User: The target is a sorting nexin/Vps5-like C-terminal domain-containing protein from Mandibulata: MEKASKAIRRSGVRLKSLGGGHTDLNLIISELKDVRQAAKAFMQAQSTAAQDMLKWSGSDDNRAVQDIISQLAELNCLWTEVQKEFTESLKDYKYQFEIILEGEKHVDQARNHLIACEQRENKF
The starting minibinder is: MTKEERFEKNLKKVEKLAEEIENGNLSLEEVIKKALEIGALLWAMSVDNPEEAIELYKDLLWGVAEALVKQVKEEQQ

Structure prediction before any mutation:
């Protein structure tokens, strides 16, 4: 009984801290959105620069120049595929945090309902 | 740490890597590895300031391309 009561009181302190955590979760979700948007913009710039570079190298009759620039563009494409996989995984993490935030809202709604019920009972 | 402070810290790392490429007698493989490290840093920095990070990336890529072309043409002489 005493150990369980102490653990419950400690959990209540953590829940109070997590009550401020709605703001922190919203900040994390917003950051993940910003990271995904920045990553997409960066990958688009990578693709555009690689295409511009290939066009630039094609105007040079030197085959060795064309070959080395094509290798550079190919490495850029491989790197972009890794970035795409990472960016896609952030969507899954953002979804998991959104689920947690919704669950915390549900717990808060239930708590507020209990408080309202208690106040009504005490009035009488 | 602010977004500006984080961006500047990473920018110093990019600048150091760029100096190693410019001043070092590096093999092609070593240059490409360091350029990829710079690319990864610029990608991370795009969270803090996307427009500036993209501009730096373009400068990096074109700088590497021009250096490779110069090296290829010198080896042909």
């Amino acid at each position: 009984m005493e150990k369980a009561s102490k653990a419950i009181r400690r959990s209540g302190v953590r829940l109070k801290s997590l009550g401020g955590g709605h703001t922190d979760l919203n900040l994390i979700i917003s950051e993940l959105k910003d990271v995904r948007q920045a990553a997409k913009a960066f990958m688009q710039a990578q693709s555009t620069a690689a295409q511009d570079m290939l066009k630039w190298s094609g105007s040079d009759d030197n085959r060795a120049v064309q070959d080395i620039i094509s290798q550079l563009a190919e490495l850029n494409c491989l790197w972009t595929e890794v970035q795409k996989e990472f960016t896609e995984s952030l969507k899954d993490y953002k979804y998991q945090f959104e689920i947690i935030l919704e669950g915390e809202k549900h717990v808060d709604q239930a708590r507020n309902h209990l408080i309202a019920c208690e106040q009504r009972e005490n009035k009488f | 740490m602010t977004k500006e402070e984080r961006f500047e810290k990473n920018l110093k790392k990019v600048e150091k890597l760029a100096e190693e490429i410019e001043n070092g007698n590096l093999s092609l493989e070593e240059v490409i590895k360091k350029a990829l490290e710079i690319g990864a840093l610029l990608w991370a920095m795009s969270v803090d300031n996307p427009e500036e990070a993209i501009e730096l990336y373009k400068d990096l890529l074109w700088g590497v391309a021009e250096a490779l072309v110069k090296q290829v043409k010198e080896e042909q002489q």
Where do they meet?

Model: Binder helices 2 and 3 cover a largely helical, hydrophobic site that includes target F42, M53, W56, I68, L72, W79 and F86, with polar Q46 and N76 among them. Every structure and effect here is predicted, and none is measured. Each trial makes substitutions in the template, the best binder so far.

User: Binder S46 touches target F42, Y57 contacts target F42 and Q46 and hydrogen-bonds to N76, and Q76 hydrogen-bonds to target N62. Does S46T+Y57V+Q76K enhance affinity?

Model: No, predicted affinity is greatly diminished. No reliable pose emerges, so the cause is unclear.

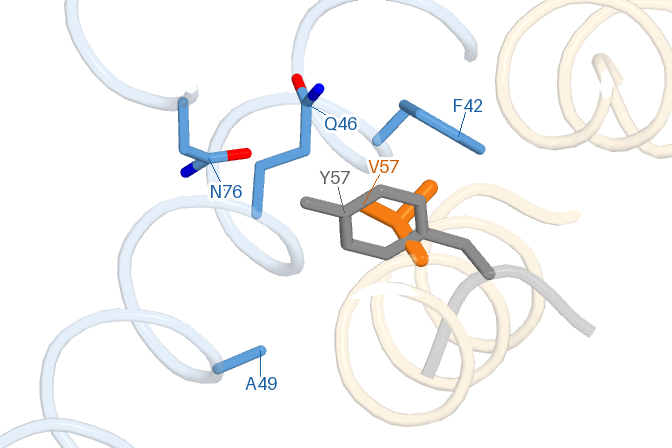
Y57V, overlaid on the template's pose near target F42, Q46 and N76, with the old side chain gray, the new orange and the target blue. Dashes in these pictures mark polar contacts in a single prediction; a bond that most other predictions lack is treated as absent in the text.

User: A35, on binder helix 2, has no steady contact. How would binding shift with A35Y?

Model: It is predicted to strengthen. The tyrosine lies against target L72 and L75 and hydrogen-bonds to N76, which binder Y57 releases. Its ring likely covers leucines that alanine cannot reach. This becomes the template.

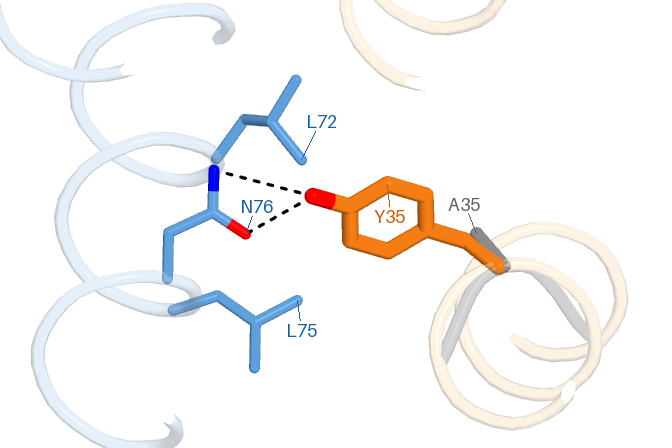
A35Y with target L72, L75 and N76.

User: On binder helix 3, V72 touches target A64 and I68, and Q76 bonds to target N62. Does V72T+Q76A favour or disfavour binding?

Model: It is predicted to disfavour binding heavily, and no dependable pose remains. A hydroxyl in a nonpolar contact or the removed amide could be responsible.

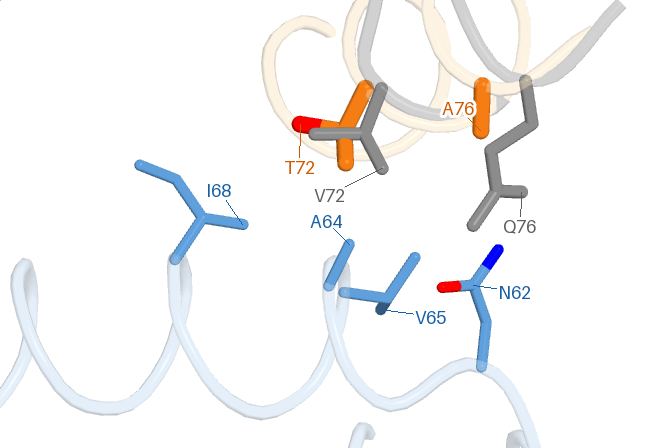
V72T+Q76A with target N62, A64, V65 and I68.

User: Binder G39 grazes target F42, while Q71 has no steady partner. Is affinity higher with G39S+Q71R?

Model: Yes, modelled affinity rises. Serine hydrogen-bonds to target Q46 and W79, and binder Y57 regains target N76. The arginine has no steady contact, so serine is the likelier contributor, though it is not isolated. Both carry forward.

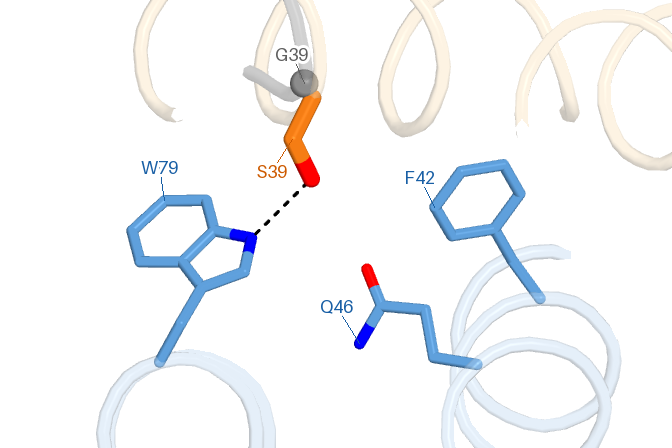
G39S with target F42, Q46 and W79.

User: Binder I32 touches target L75, Y35 engages target L72, L75 and N76, and S39 bonds to target Q46 and W79. What would I32L+Y35G+S39G do?

Model: Binding is expected to weaken sharply. All three positions lose steady contact. The glycines remove the ring and both hydroxyls, and may also loosen helix 2.

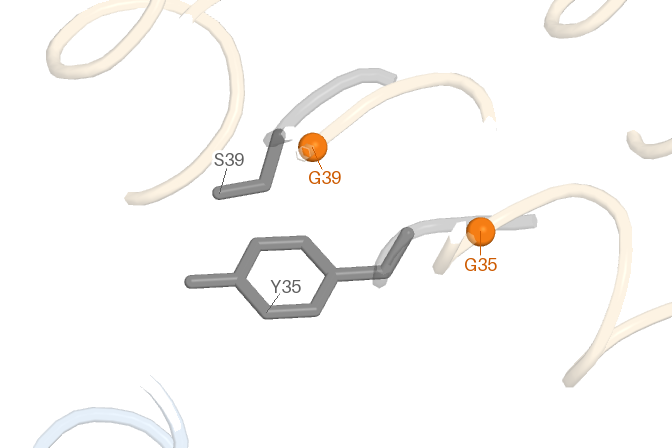
Y35G+S39G, with the old binder overlaid on the new pose and no target residue near enough to draw.

User: Binder L61 touches target A49, M53 and L72, L68 touches target I68 and L72, and Q76 bonds to target N62. Does L61F+L68F+Q76N help or hinder?

Model: It hinders predicted binding. Binder F61 adds target A50 and N76, and F68 keeps the same partners, but the shorter asparagine loses the hydrogen bond. That loss or crowding by the rings may outweigh the added contacts.

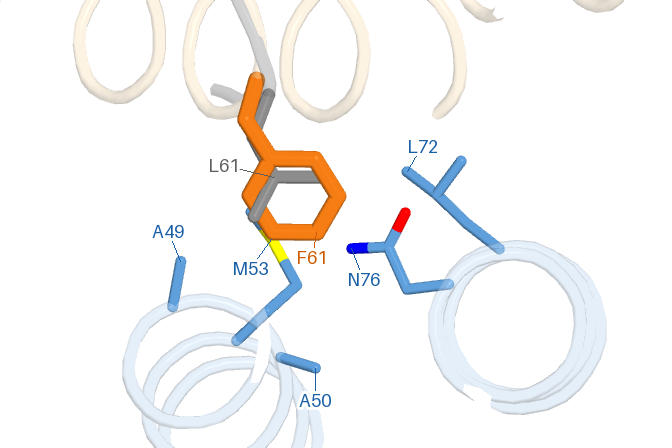
L61F with target A49, A50, M53, L72 and N76.

User: Binder W62 rests on target M53 and W56, and K73 on target V65. Does W62Y+K73D improve affinity?

Model: No, computed affinity falls. Tyrosine keeps only target M53, and aspartate just skims target N62 and V65. Both probably cover less nonpolar surface.

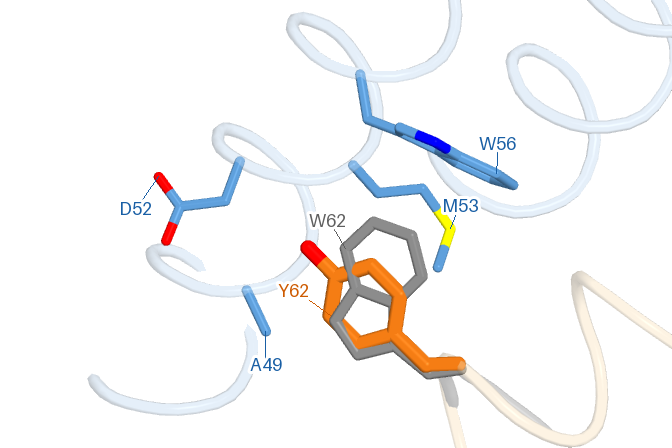
W62Y with target A49, D52, M53 and W56.

User: Binder L36 touches target L75 and W79, and L42 touches target F42. How would binding respond to L36M+L42F?

Model: It is predicted to weaken. Methionine loses target L75, the new ring finds no extra partner, and binder V64 and L68 leave target L72. Looser packing may explain it.

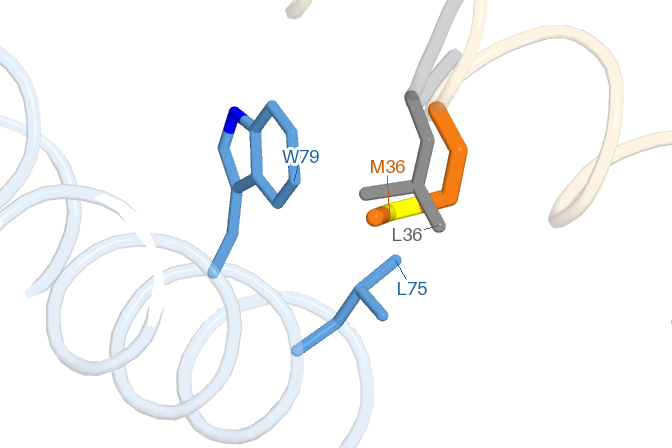
L36M with target L75 and W79.

User: Binder W43 contacts target A39, F42, Q83 and F86, S46 touches target F42, and A65 grazes target M53, I69 and L72. Is W43F+S46L+A65F favourable?

Model: It is strongly unfavourable in the prediction. Binder F43 keeps the same partners, L46 adds target A38 and A39, and F65 meets target M53, W56 and I69. Yet binder Y57 loses its hydrogen bond, and I32 and I54 lose packing. Bulk at 46 or 65 may unseat the helices.

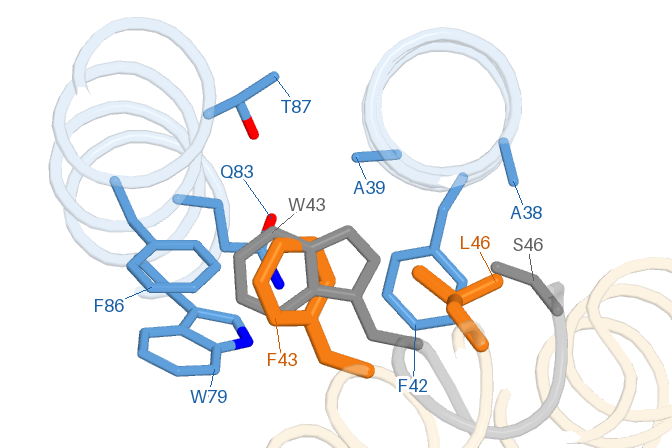
W43F+S46L with target A38, A39, F42, Q83 and F86.

User: Binder V47 touches target V35, L61 touches target A49, M53 and L72, and A65 has only glancing contacts. Does V47W+L61I+A65Q raise affinity?

Model: No, predicted affinity is comparable, so the template stays. Tryptophan adds target F86 and glutamine meets target I69, but isoleucine loses target L72. Gains and losses may cancel.

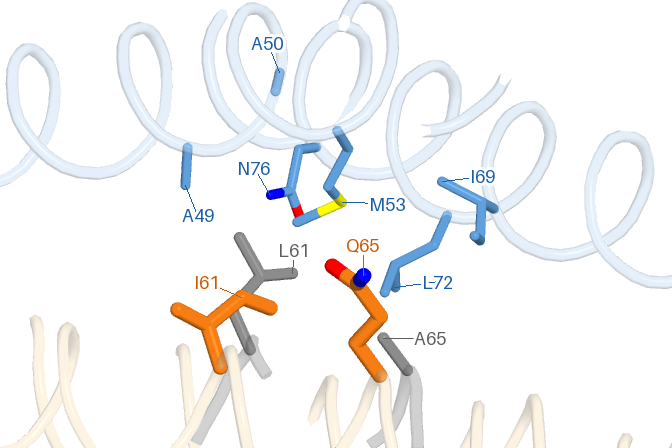
L61I+A65Q with target A49, M53, I69 and L72.

User: Binder S39 bonds to target Q46 and W79, and V47 touches target V35. How would S39L+V47P shift binding?

Model: Little shift is expected, and the template stands. Leucine lies against target F42 and W79, while proline adds target A38. This packing may offset the lost hydrogen bonds.

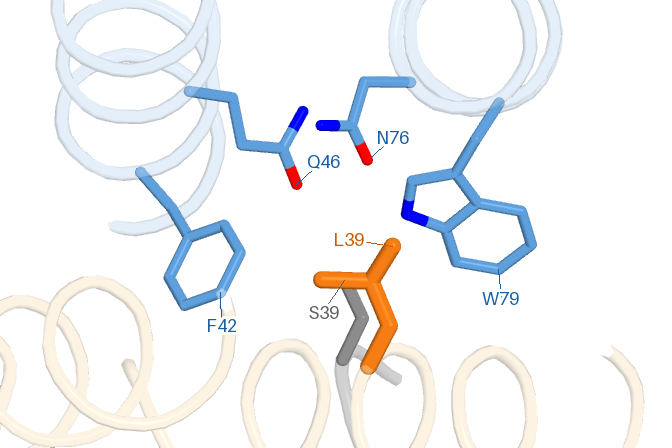
S39L with target F42, Q46 and W79.

User: Starting again from that serine and its bonds to target Q46 and W79, does S39I favour binding?

Model: It disfavours predicted binding. Isoleucine touches only target W79. It apparently gives up the hydrogen bonds without leucine's compensating reach to target F42, although the leucine variant also carries V47P.

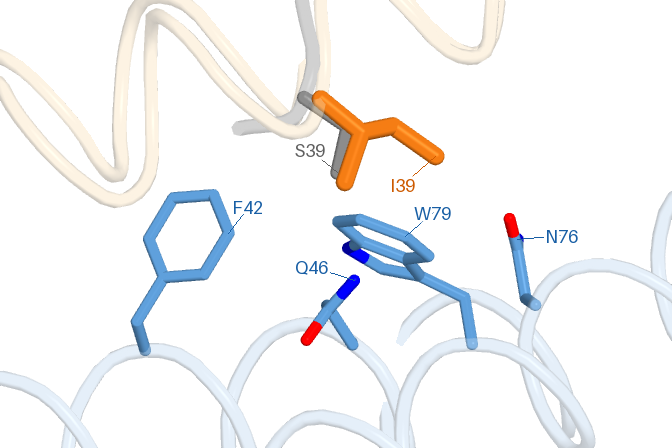
S39I with target F42, Q46 and W79.

User: Binder V64 touches target L72, and L68 touches target I68 and L72. Does V64K+L68I enhance affinity?

Model: No, modelled affinity drops steeply, and the pose is too uncertain to read. A charge against this hydrophobic patch is a plausible cause, but the isoleucine may contribute.

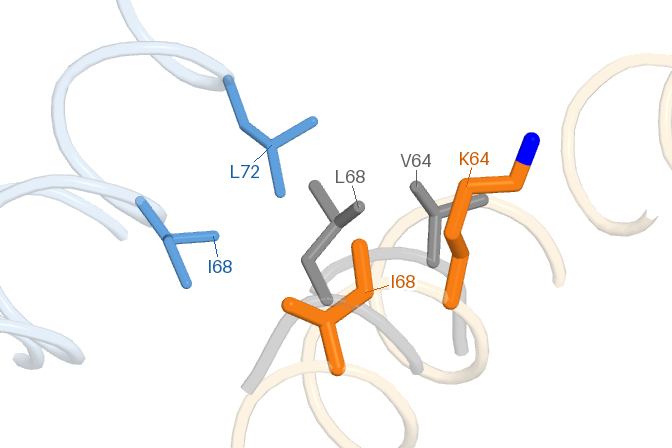
V64K+L68I with target I68 and L72.

User: Binder I32 touches target L75, W43 contacts target A39, F42, Q83 and F86, and Y57 meets target F42 and Q46 and bonds to N76. What would I32A+W43F+Y57N do?

Model: Binding is predicted to strengthen. Alanine only brushes target L75, phenylalanine retains all of tryptophan's partners, and asparagine keeps target F42 while hydrogen-bonding to Q46. Binder A53, I54 and L61 gain contacts, so smaller side chains may let the helices settle closer. No single substitution can be credited, and all three enter the template.

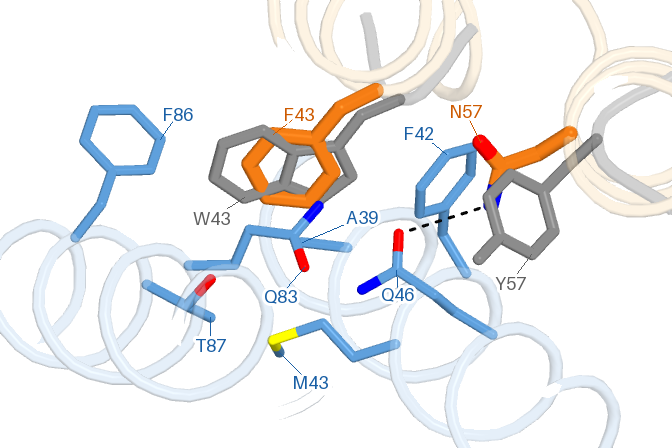
W43F+Y57N with target A39, F42, Q46, Q83 and F86.

User: Binder A40 touches target W79, and N57 touches target F42 and bonds to Q46. Does A40L+N57S help or hinder?

Model: It hinders predicted binding severely. Leucine still meets target W79 and serine target F42, but the hydrogen bonds of both binder 57 and S39 disappear. Serine may be too short to reach target Q46, and leucine may displace target W79.

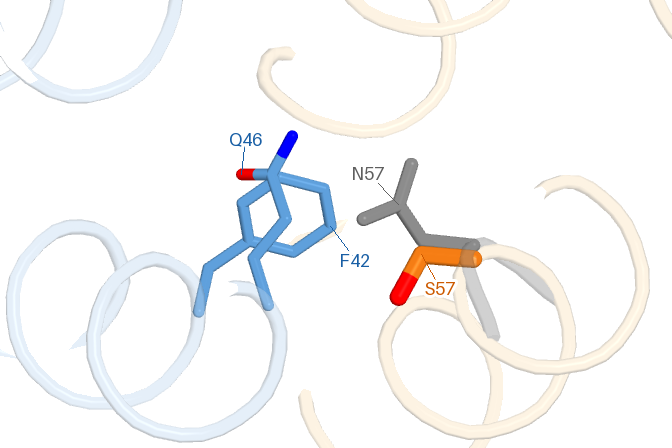
N57S with target F42 and Q46.

User: Binder L42 rests against target F42. Is affinity higher with L42N?

Model: No, computed affinity is about the same, so the leucine stays. Asparagine keeps the contact, though binder A53 loses its own with target F42. This position apparently need not be hydrophobic.

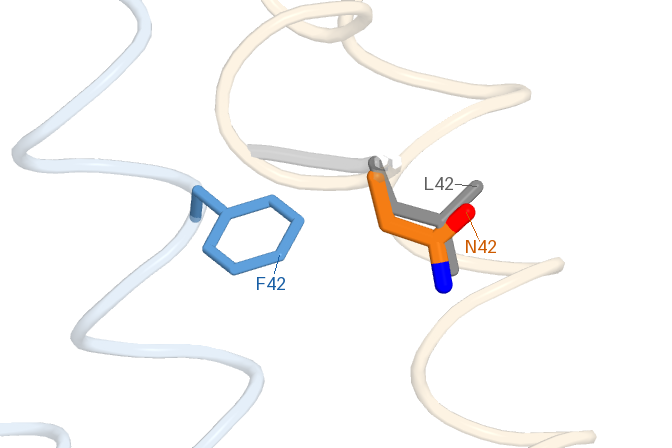
L42N with target F42.

User: Binder Y35 covers target L72 and L75 and bonds to N76. How would binding change with Y35W?

Model: It is expected to weaken. Tryptophan keeps target L72 and the hydrogen bond but loses L75, and binder N57 no longer bonds to target Q46. The wider ring probably disturbs the fit of helix 3.

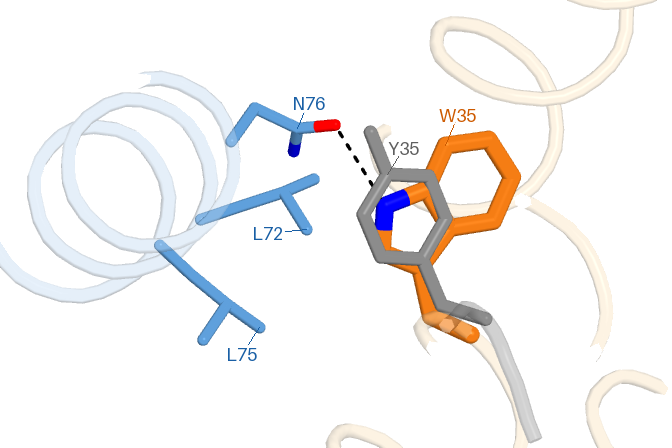
Y35W with target L72, L75 and N76.

User: Which design is best overall?

Model: The one carrying I32A+A35Y+G39S+W43F+Y57N+Q71R, which is predicted to bind far better than the start, with a confidently modelled interface: MTKEERFEKNLKKVEKLAEEIENGNLSLEEVAKKYLEISALLFAMSVDNPEEAIELNKDLLWGVAEALVKRVKEEQQ

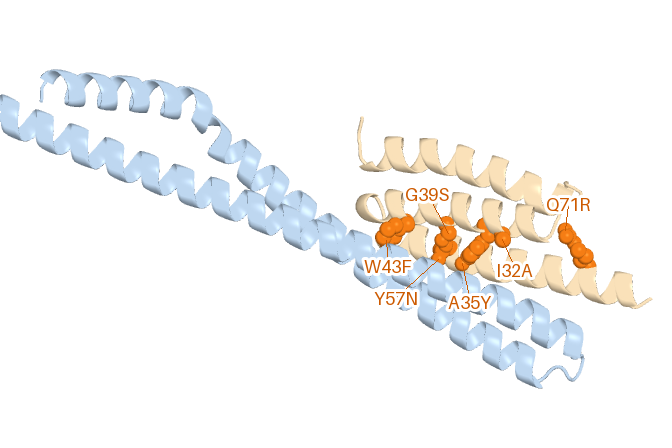
The final complex, with the target pale blue, the binder pale orange and side chains changed from the start as orange spheres.

User: What does this target want from a binder?

Model: The predictions favour close hydrophobic packing around a few hydrogen bonds. On binder helix 2, that means tyrosine at 35 for target L72, L75 and N76, a small hydroxyl at 39 for target Q46 and W79, and an aromatic ring at 43 for target F42 and F86. On helix 3, the favoured design has N57 bonding to target Q46 and Q76 to target N62, with nonpolar L61, W62, V64, L68, V69 and V72 covering the surface from target A49 to L72.

The predictions argue against tryptophan at binder 35 and isoleucine at 39. Less certainly, since these changes come in combinations, they discourage bulk at 40, 46 and 65, polar side chains at 64 and 72, and loss of the glutamine at 76.